The binder covered a surface built mostly from loops, drawn from near both ends of the target chain and bordered by a helix and a few strand residues. The target was a radical SAM core domain-containing protein from the Terrabacteria group, possibly just one domain of it, and the binder was a helical minibinder of 73 residues. All structures and effects on binding described here came from a prediction model, and none from a laboratory test.

Target sequence: MTAVNPTDPLTTVESSSNSQAAPPAFLWKLWIYTNYDCNLKCSYCVAKSGPNAPRRALGMDNVKRLVEEAVELGFEHIFFTGGEPFLLNEIYEMLAYSSASIKTTVLTNAMLLRGTRLEKLCAIANENLIVQVSLDGGRPEDHDAYRGPGTWEKTVEGIKLLQAAGFRVRLGTTETPVNSAHLDTLCEFHRSIGILDEDHFIRPLAKRGYSRQGLELGMGNLVPEITVNLDGVFWHPLSTDADMQVNKKIFPLASSVERIKEQLEAIALTGRVPLMTFT

Starting binder sequence: SLEDEVVEFLRGVVKQLRENPALFRYFKRRHAKGVDLDDIEGLREVLRRIKKNFPDDFRYLLFFFALFEKAKQ

The predicted pose of the binder on its target:
């Protein structure tokens, strides 16, 4: 009945000889850095965020246009990140606009999601809106080592408040030298609070921002996931340093999509394959 | 078969991952827990797991397979 069984993607694999089909989009995920200030100064923060970092807010007009262009180009998922998006008064309008049209995930440390902020988020809840919370351990020591003292407890309380409000919560974990041996404990913990393994992803530490350790970034290592901030367009959300930039102009987004595609084709000629998805 | 070609592509991907311990550990934890990656049936199991559990990853795998096949021409 359906033309393609959703669980049999091999029947949908396209070759270079099938040039008239809609292209397999490797760029169906769009990352938006809404601001750079944060209530935390995590030791591994790729964005170099912190309480004293300049806000550098992208603004609602840019976000609206990004959502519109992403939908026109066939993107399927928009991710909001930053610093801490919930420091922005505009974040609720941004998430409402995006999730009305397209699957939307907002990344947060969740420590501020109570009281008025939580009420505002509840007012815009819908089936397209997912909250992804950064949690680095099933115990305070593993998380606080990189994210700051006392942060685990506040983040866990934020997770529970989100769940009680009916949100789908995903967890993101950065694997560090401190938590690497304890990731099973984290998996046991999130199961104990009702989060399924499929809603938990673990990524390696990146050698960017404040971190001197971790994965070197290159298109031979990482699946590109197009990323936007005030300074333009970048090929991956792990860094918005100049060497990650593909375009100084945010718009039209399509031209940056083509540049990333061209770079991937050049890499494929060398026999290297990007290996790691980020989310 | 096409599946056999994707499995051989995956073998090459795993070989590449072994060059970087952090990426290999990430891959094993995500897709290959308890799997013998030197065994062709192990690679088929990993492909099945990716398809079932991580459809975004599977979509990327197929895209890069197609791109790799194009580059060979």
């Amino acid at each position: 009945m359906t033309a393609v069984n959703p669980t049999d993607p091999l029947t949908t694999v396209e070759s270079s000889s099938n040039s008239q089909a809609a292209p397999p989009a490797f760029l169906w995920k769009l990352w938006i850095y809404t601001n750079y200030d944060c209530n935390l100064k995590c030791s591994y923060c790729v964005a170099k965020s912190g309480p004293n970092a300049p806000r550098r807010a992208l603004g609602m007009d840019n976000v609206k246009r990004l959502v519109e262009e992403a939908v026109e180009l066939g993107f399927e998922h928009i991710f909001f990140t930053g610093g801490e998006p919930f420091l922005l008064n505009e974040i609720y309008e941004m998430l409402a606009y995006s999730s009305a049209s397209i699957k939307t995930t907002v990344l947060t440390n969740a420590m501020l999601l109570r009281g008025t902020r939580l009420e505002k988020l509840c007012a815009i809840a819908n089936e397209n809106l997912i909250v992804q919370v950064s949690l680095d351990g099933g115990r305070p020591e593993d998380h606080d080592a990189y994210r700051g003292p006392g942060t685990w407890e506040k983040t866990v309380e934020g997770i529970k408040l989100l769940q009680a409000a009916g949100f789908r919560v995903r967890l993101g974990t950065t694997e560090t030298p401190v938590n690497s041996a304890h990731l099973d404990t984290l998996c046991e913990f999130h199961r104990s609070i009702g989060i399924l393994d499929e809603d938990h992803f673990i990524r390696p530490l990146a050698k960017r921002g404040y971190s001197r350790q971790g994965l070197e970034l290159g298109m031979g290592n990482l699946v590109p996931e197009i990323t936007v901030n005030l300074d333009g367009v970048f090929w991956h959300p792990l860094s918005t340093d100049a060497d990650m930039q593909v375009n100084k102009k945010i718009f039209p987004l399509a031209s940056s999509v083509e540049r990333i595609k061209e770079q991937l084709e050049a890499i494929a000629l060398t026999g290297r394959v990007p290996l790691m998805t980020f989310t | 078969s096409l599946e056999d070609e994707v499995v051989e592509f995956l073998r090459g991907v795993v070989k590449q991952l072994r060059e970087n311990p952090a990426l290999f550990r990430y891959f094993k934890r995500r897709h290959a827990k308890g799997v013998d990656l030197d065994d062709i049936e192990g690679l088929r199991e990993v492909l099945r797991r990716i398809k079932k559990n991580f459809p975004d990853d599977f979509r990327y795998l197929l895209f890069f397979f197609a791109l790799f096949e194009k580059a060979k021409q």

Each candidate made several binder edits at once to the incumbent, the best design so far, so each outcome belonged to the whole set.

## Candidate 1

Relative to the starting design, Q16E, D57E, Y60N and F63W weakened the predicted association with the target. Binder Y60, on helix 4, had rested against target F26, W28, V223 and T277, whereas the small, polar asparagine reached only F26. On helix 1, E16 lost glutamine's hydrogen bond to the backbone of target V273. E57 kept its hydrogen bond to target T277 and W63 widened its contacts, but these apparently did not compensate.

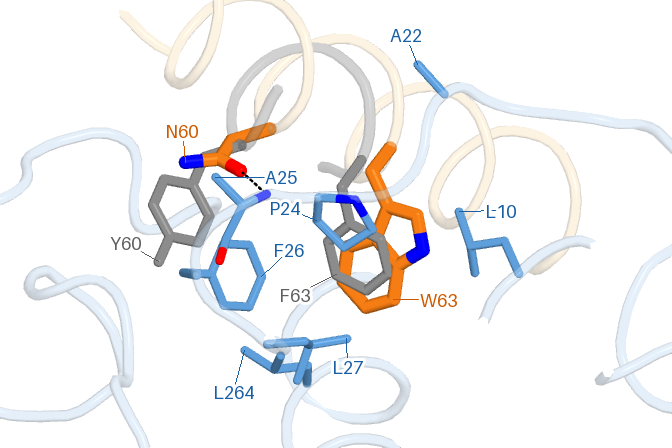
Y60N and F63W near target P24, F26 and L264, with old side chains gray, new ones orange and target residues blue. These views use one predicted model apiece and draw its polar contacts as dashes; the text goes by what most predictions agree on, which may be fewer bonds.

## Candidate 2

According to the prediction, the L2I, Q16R, Y60Q and K70A variant bound worse than the incumbent. Binder R16 kept the backbone hydrogen bond but brought a positive charge close to target R272. Q60 only grazed the surface that tyrosine had covered, and A70 could not keep lysine's salt bridge to target E265. The binder shifted, and any of these changes could have contributed.

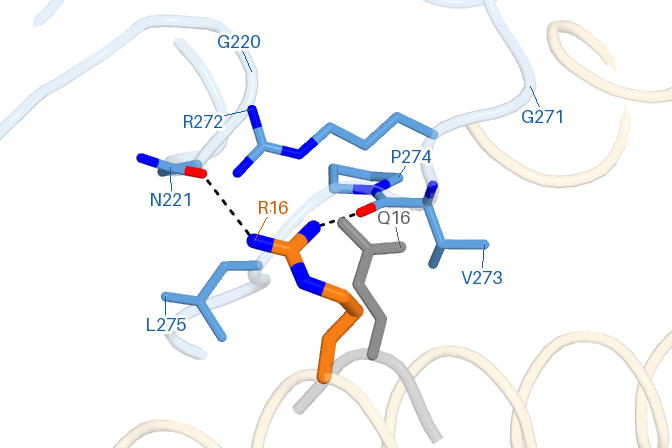
Q16R beside target R272, V273 and L275.

## Candidate 3

The Q16L, L17R, R59I and Y60R variant was predicted to engage the target far less strongly than the incumbent did. Its position on the target was too uncertain for new contacts to be read. Isoleucine could not have kept binder R59's salt bridge to target E76, and arginine at 60 put a charge into largely nonpolar surroundings, a plausible cost.

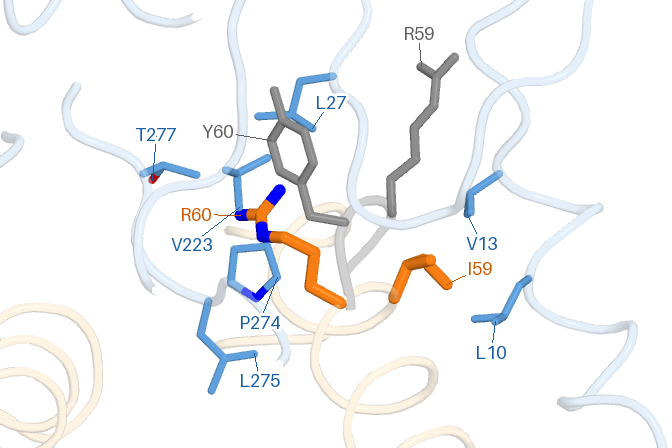
Y60R and R59I near target L27, V223, P274 and T277.

## Candidate 4

For R59V, L62V, F63I and A66L, predicted binding was much lower, with no reliable placement of the binder. Binder R59, L62 and F63 had lain against target W28, P9 and F26, respectively. All three became β-branched residues, which have shorter reach and suit helices less well, so both packing and helix 4 itself may have suffered.

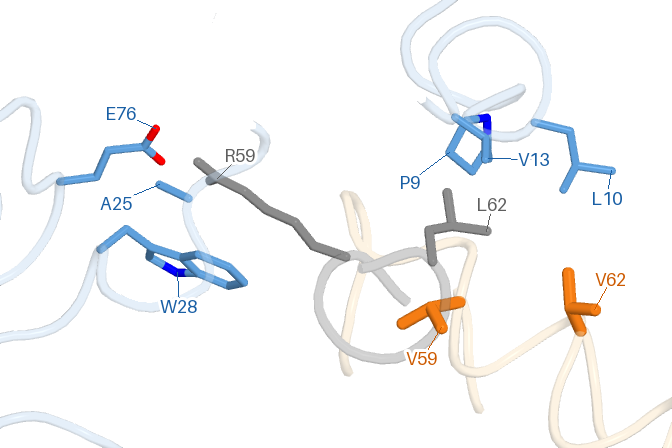
R59V and L62V near target P9, W28 and E76, with the variant laid onto the earlier design's pose.

## Candidate 5

Together, R25N, R29L, R59Y and L67V caused a large drop in predicted affinity. The model could not settle on a pose, so only the old contacts offered clues. On helix 2, binder R25 had paired with target E175, and R29 had lain along target L183 and I202. Neutral residues at 25 and 59 ruled out the salt bridges there, while valine offered less than L67 to cover target L264 and A268.

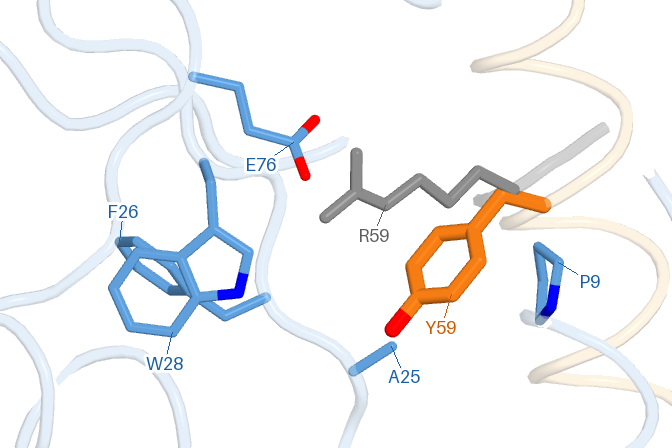
R59Y near target F26, W28 and E76.

## Candidate 6

Relative to the incumbent, E3N, F9I, Y60L and A71K weakened the modelled association. Binder I9 no longer reached target V273. L60 held on to target F26 and V223 but lost W28 and T277, suggesting that hydrophobicity alone could not replace the broad tyrosine ring. In the shifted pose, K71 exchanged alanine's packing for a hydrogen bond to the backbone of target L269.

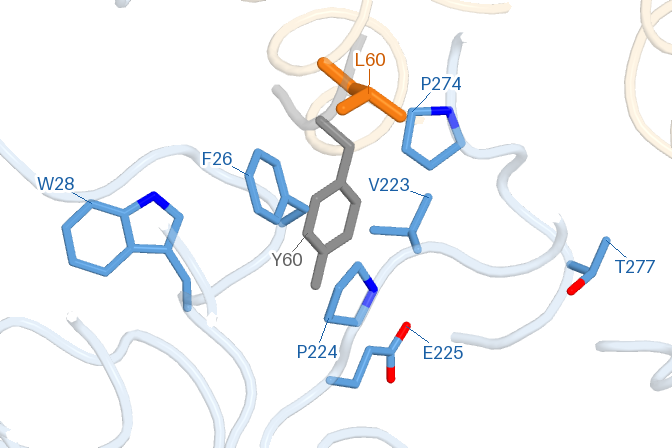
Y60L among target F26, W28, V223 and T277.

## Candidate 7

The prediction had the R29L, F58L, Y60M and F63H variant binding worse than the incumbent. Binder M60 covered only part of tyrosine's site, target W28 and V223, and the more polar H63 left target F26 for A25. L58 picked up target P9, but L29 made no lasting contact, and binder Y26 lost its hold on target M276 and T277. Both contacting helices thus seemed less well seated.

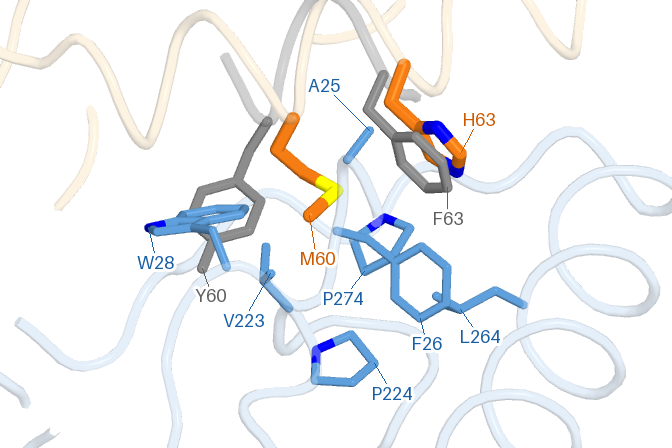
Y60M and F63H near target A25, F26, W28 and V223.

## Candidate 8

The L17F, D56H, D57T and R59K variant engaged the target far less strongly in the model. The pose moved, and the beginning of helix 4 lost its polar links: binder D56 with target K29, binder D57 with target T277, and binder R59 with target E76. Binder F17 now packed against target L275 and H56 against target P24, apparently a poor exchange.

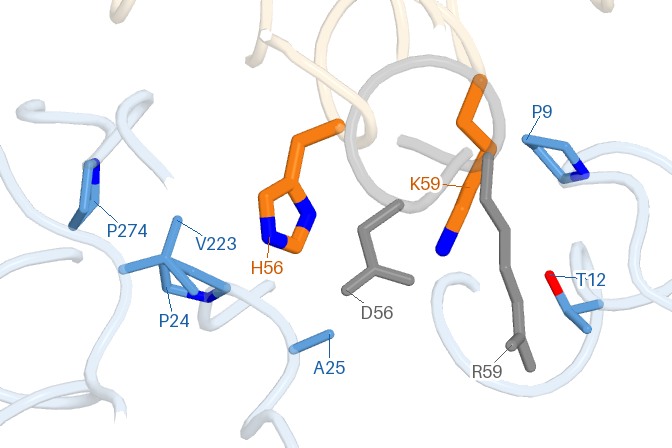
D56H and R59K near target P9, P24 and A25, with the old binder laid onto the new pose.

## Candidate 9

For Q16M, L23I, H31Y and R59K, predicted binding was much higher, and this candidate became the incumbent. Binder M16 replaced a backbone hydrogen bond with packing against target R272 and V273. I23 kept target M276 and traded L215 and N221 for L217, a nonpolar setting suited to isoleucine. Y31 only brushed target T277. Binder Y60 left target W28 but gained packing and a backbone hydrogen bond at L27.

Better nonpolar fit may have helped, although no single edit could be credited. K59 lost the salt bridge to target E76, as it had in candidate 8, so that bridge was evidently dispensable here. All four edits were carried forward.

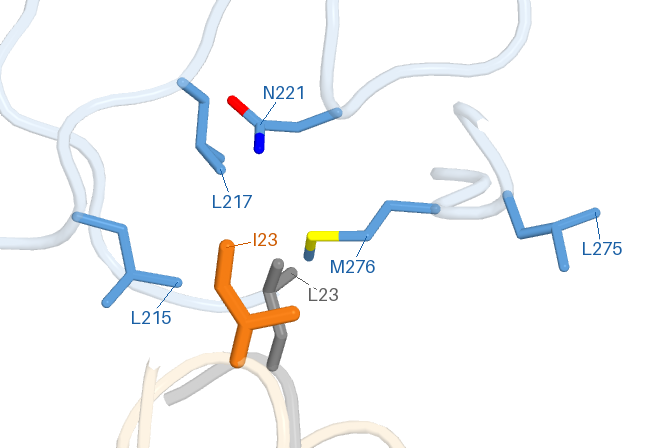
L23I near target L215, L217, N221 and M276.

## Candidate 10

L2Y, F58W, Y60I and K70N together sharply reduced predicted affinity. Binder I60 retained target F26 and V223 but lost L27 and T277, and it had no hydroxyl for hydrogen bonding. N70 gave up the salt bridge to target E265. The binder shifted, and although Y2 found target V4, W58 found no steady partner. Once again, a substitute covered less of the target than Y60 had.

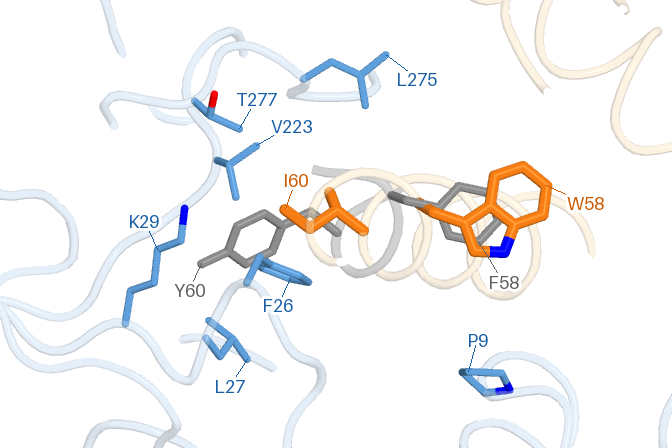
Y60I and F58W near target F26, L27, V223 and T277.

## Candidate 11

Compared with the incumbent, R29Y, D57E, L61F and F65W weakened the computed association. Binder R29 had by now formed a salt bridge with target E175, whereas Y29 packed on target I202 instead. E57 touched target T277 without aspartate's hydrogen bond, and the shifted binder lost D56's pairing with target K29. These polar losses may have outweighed F61's new packing against target L275.

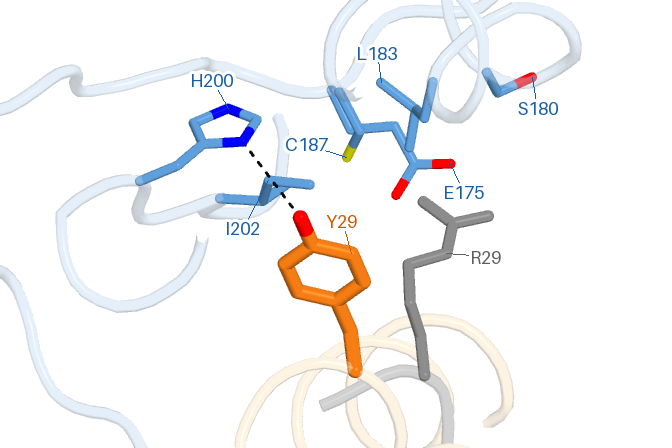
R29Y near target E175, L183 and I202.

## Candidate 12

According to the prediction, the I23A, F63W, A66E and L67K variant bound about as well as the incumbent, which stayed in place. The smaller A23 of the binder lost target L217. W63 left target P24 and F26 to lie along K261, L264 and E265 on the target helix. K67 lost target L264 but kept some packing and added a salt bridge to E265. Gains and losses seemed to balance in the shifted pose.

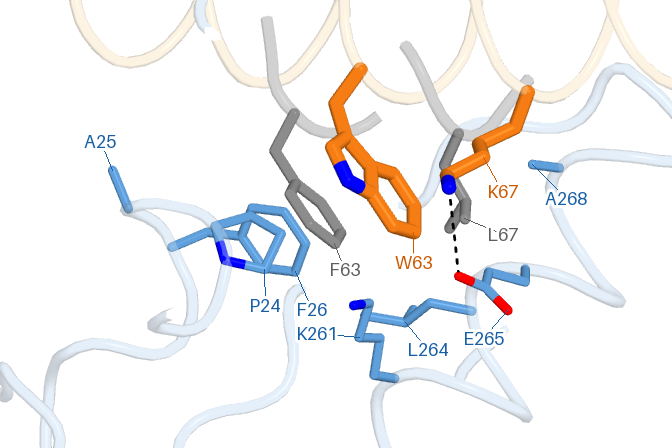
F63W and L67K near target F26, K261, L264 and E265.

## Candidate 13

The L2S, R25K, K51H and F63L variant was expected to engage the target less strongly than the incumbent did. Binder K25 preserved the salt bridge to target E175, and positions 2 and 51 made no steady contact before or after. L63 kept target F26 and reached target V13 but lost P24 and L264, while binder Y60 lost its hold on target L27. The smaller side chain at 63 was a likely contributor.

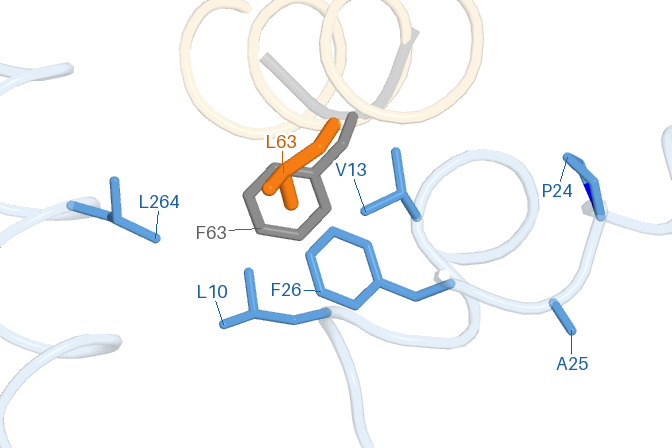
F63L among target V13, P24, F26 and L264.

## Candidate 14

For M16V, D56N, D57G and F58P, computed binding was far lower, and no trustworthy pose emerged. The edits removed the charge that paired binder D56 with target K29 and the side chain that bonded binder D57 to target T277. Adjacent glycine and proline may also have disturbed the start of helix 4, just ahead of Y60.

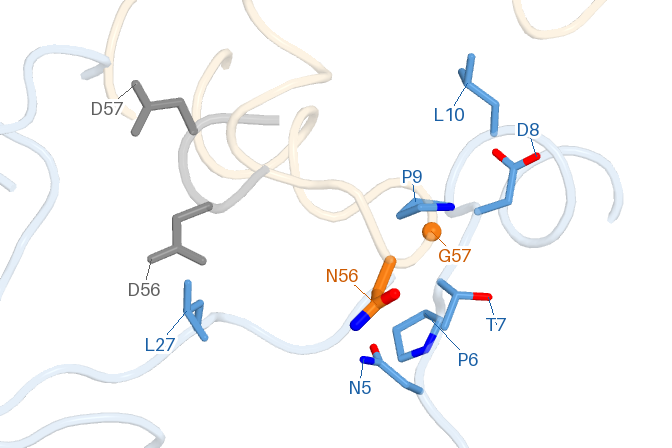
D56N and D57G near target T7, P9 and L27, with the variant laid onto the earlier design's pose.

## Candidate 15

M16W, Y26R, R30I and F65V were predicted to be a strongly affinity-reducing combination. Binder Y26 had packed on target P204 and M276 and bonded to the backbone of T277. R26 kept M276 and bonded to the backbone of target I202, but lost P204. I30 could not maintain arginine's hydrogen bond to target T277. Although W16 made new contacts, the binder moved and R25 parted from target E175, suggesting a loosened helix 2.

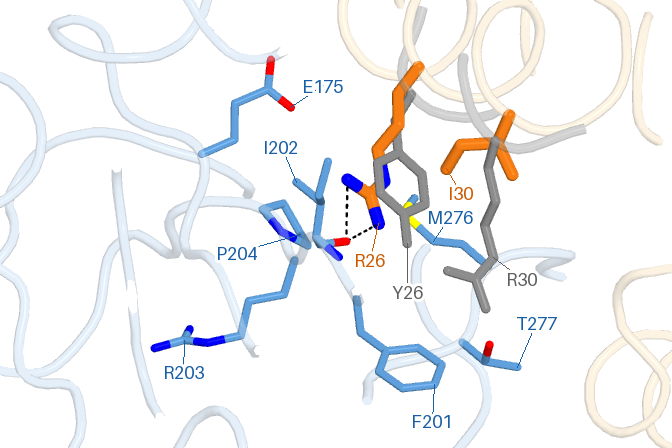
Y26R and R30I near target I202, P204, M276 and T277.

## Candidate 16

Relative to the incumbent, V14L, R25K, K59R and F68I strengthened the predicted association, and all four were carried forward. Binder K25 kept the bridge to target E175, the restored R59 packed on target A25, and I68 lay against target A268 where phenylalanine had touched G271. L14 made no steady contact.

As the pose shifted, binder Y26 lost its backbone bond to target T277 but gained a hydrogen bond to E175 and packing on R203, and binder D56 bonded to target W28. The benefit may have come from this overall reseating, since R25K had also appeared in the weaker-ranked candidate 13.

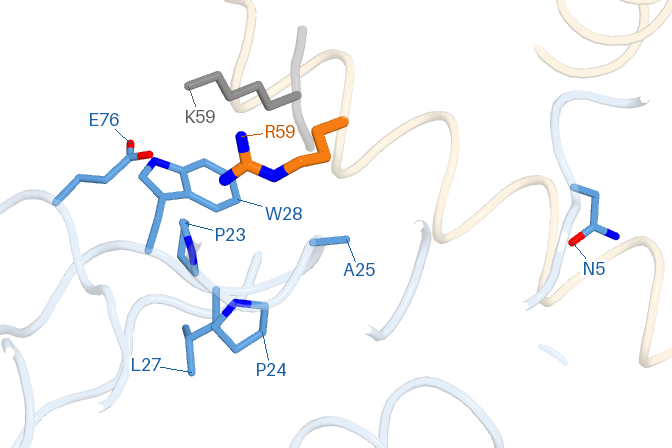
K59R near target A25, L27, W28 and E76.

## Candidate 17

In the model, the L2M, Y26I, D56Y and A66T variant bound far worse than the incumbent. Binder I26 kept target P204 and M276 but lost I202, R203, F278 and the hydrogen bond to E175. Y56 replaced an acid lying close to target E76 with a hydrogen bond to it, seemingly useful chemistry. However, T66 lost target L10, and binder Y60 and F63 both lost target L264. The smaller footprint at 26 was a plausible major cost.

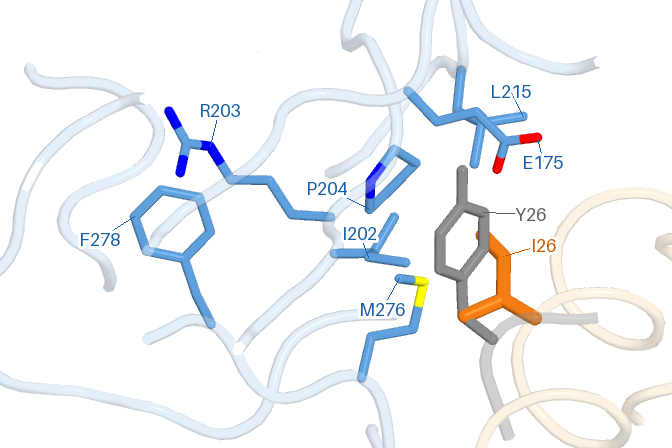
Y26I among target E175, I202, P204, M276 and F278.

## The resulting design and the target's preferences

Candidate 16 was the overall best, with a confidently modelled interface and far better predicted binding than the start. It carried V14L, Q16M, L23I, R25K, H31Y and F68I, with position 59 back at arginine.

Final binder sequence: SLEDEVVEFLRGVLKMLRENPAIFKYFKRRYAKGVDLDDIEGLREVLRRIKKNFPDDFRYLLFFFALIEKAKQ

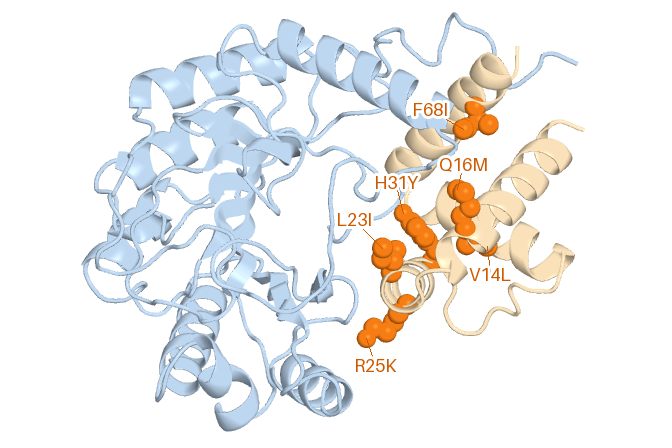
The whole final complex, with the target pale blue, the binder pale orange and side chains that differ from the start as orange spheres.

The predictions favored two tyrosines as the binder's anchors. Y60 lay among target F26, W28, V223, L264 and P274, bonding to the backbone of P274. Y26 covered target I202 to P204, M276 and F278, bonding to E175. Every candidate that replaced either fared worse, although other edits always came along.

Around them, the predictions favored an aromatic residue at binder position 63 and nonpolar side chains at 64, 67, 68 and 71 along the target helix from L264 to L269. Lysine at 67 was tolerated in one combination, where it paired with target E265. Binder F9 and V13 covered target V273, and I23 suited target L217 and M276. At the edges, the favored designs kept positive residues at binder 25 and 29, facing target E175, and aspartates at 56 and 57. Position 59 accepted lysine or arginine.

The changes to avoid, on these predictions, were replacing either tyrosine, shrinking F63, removing the positive charges near target E175, and crowding helix 4 with β-branched residues, glycine or proline.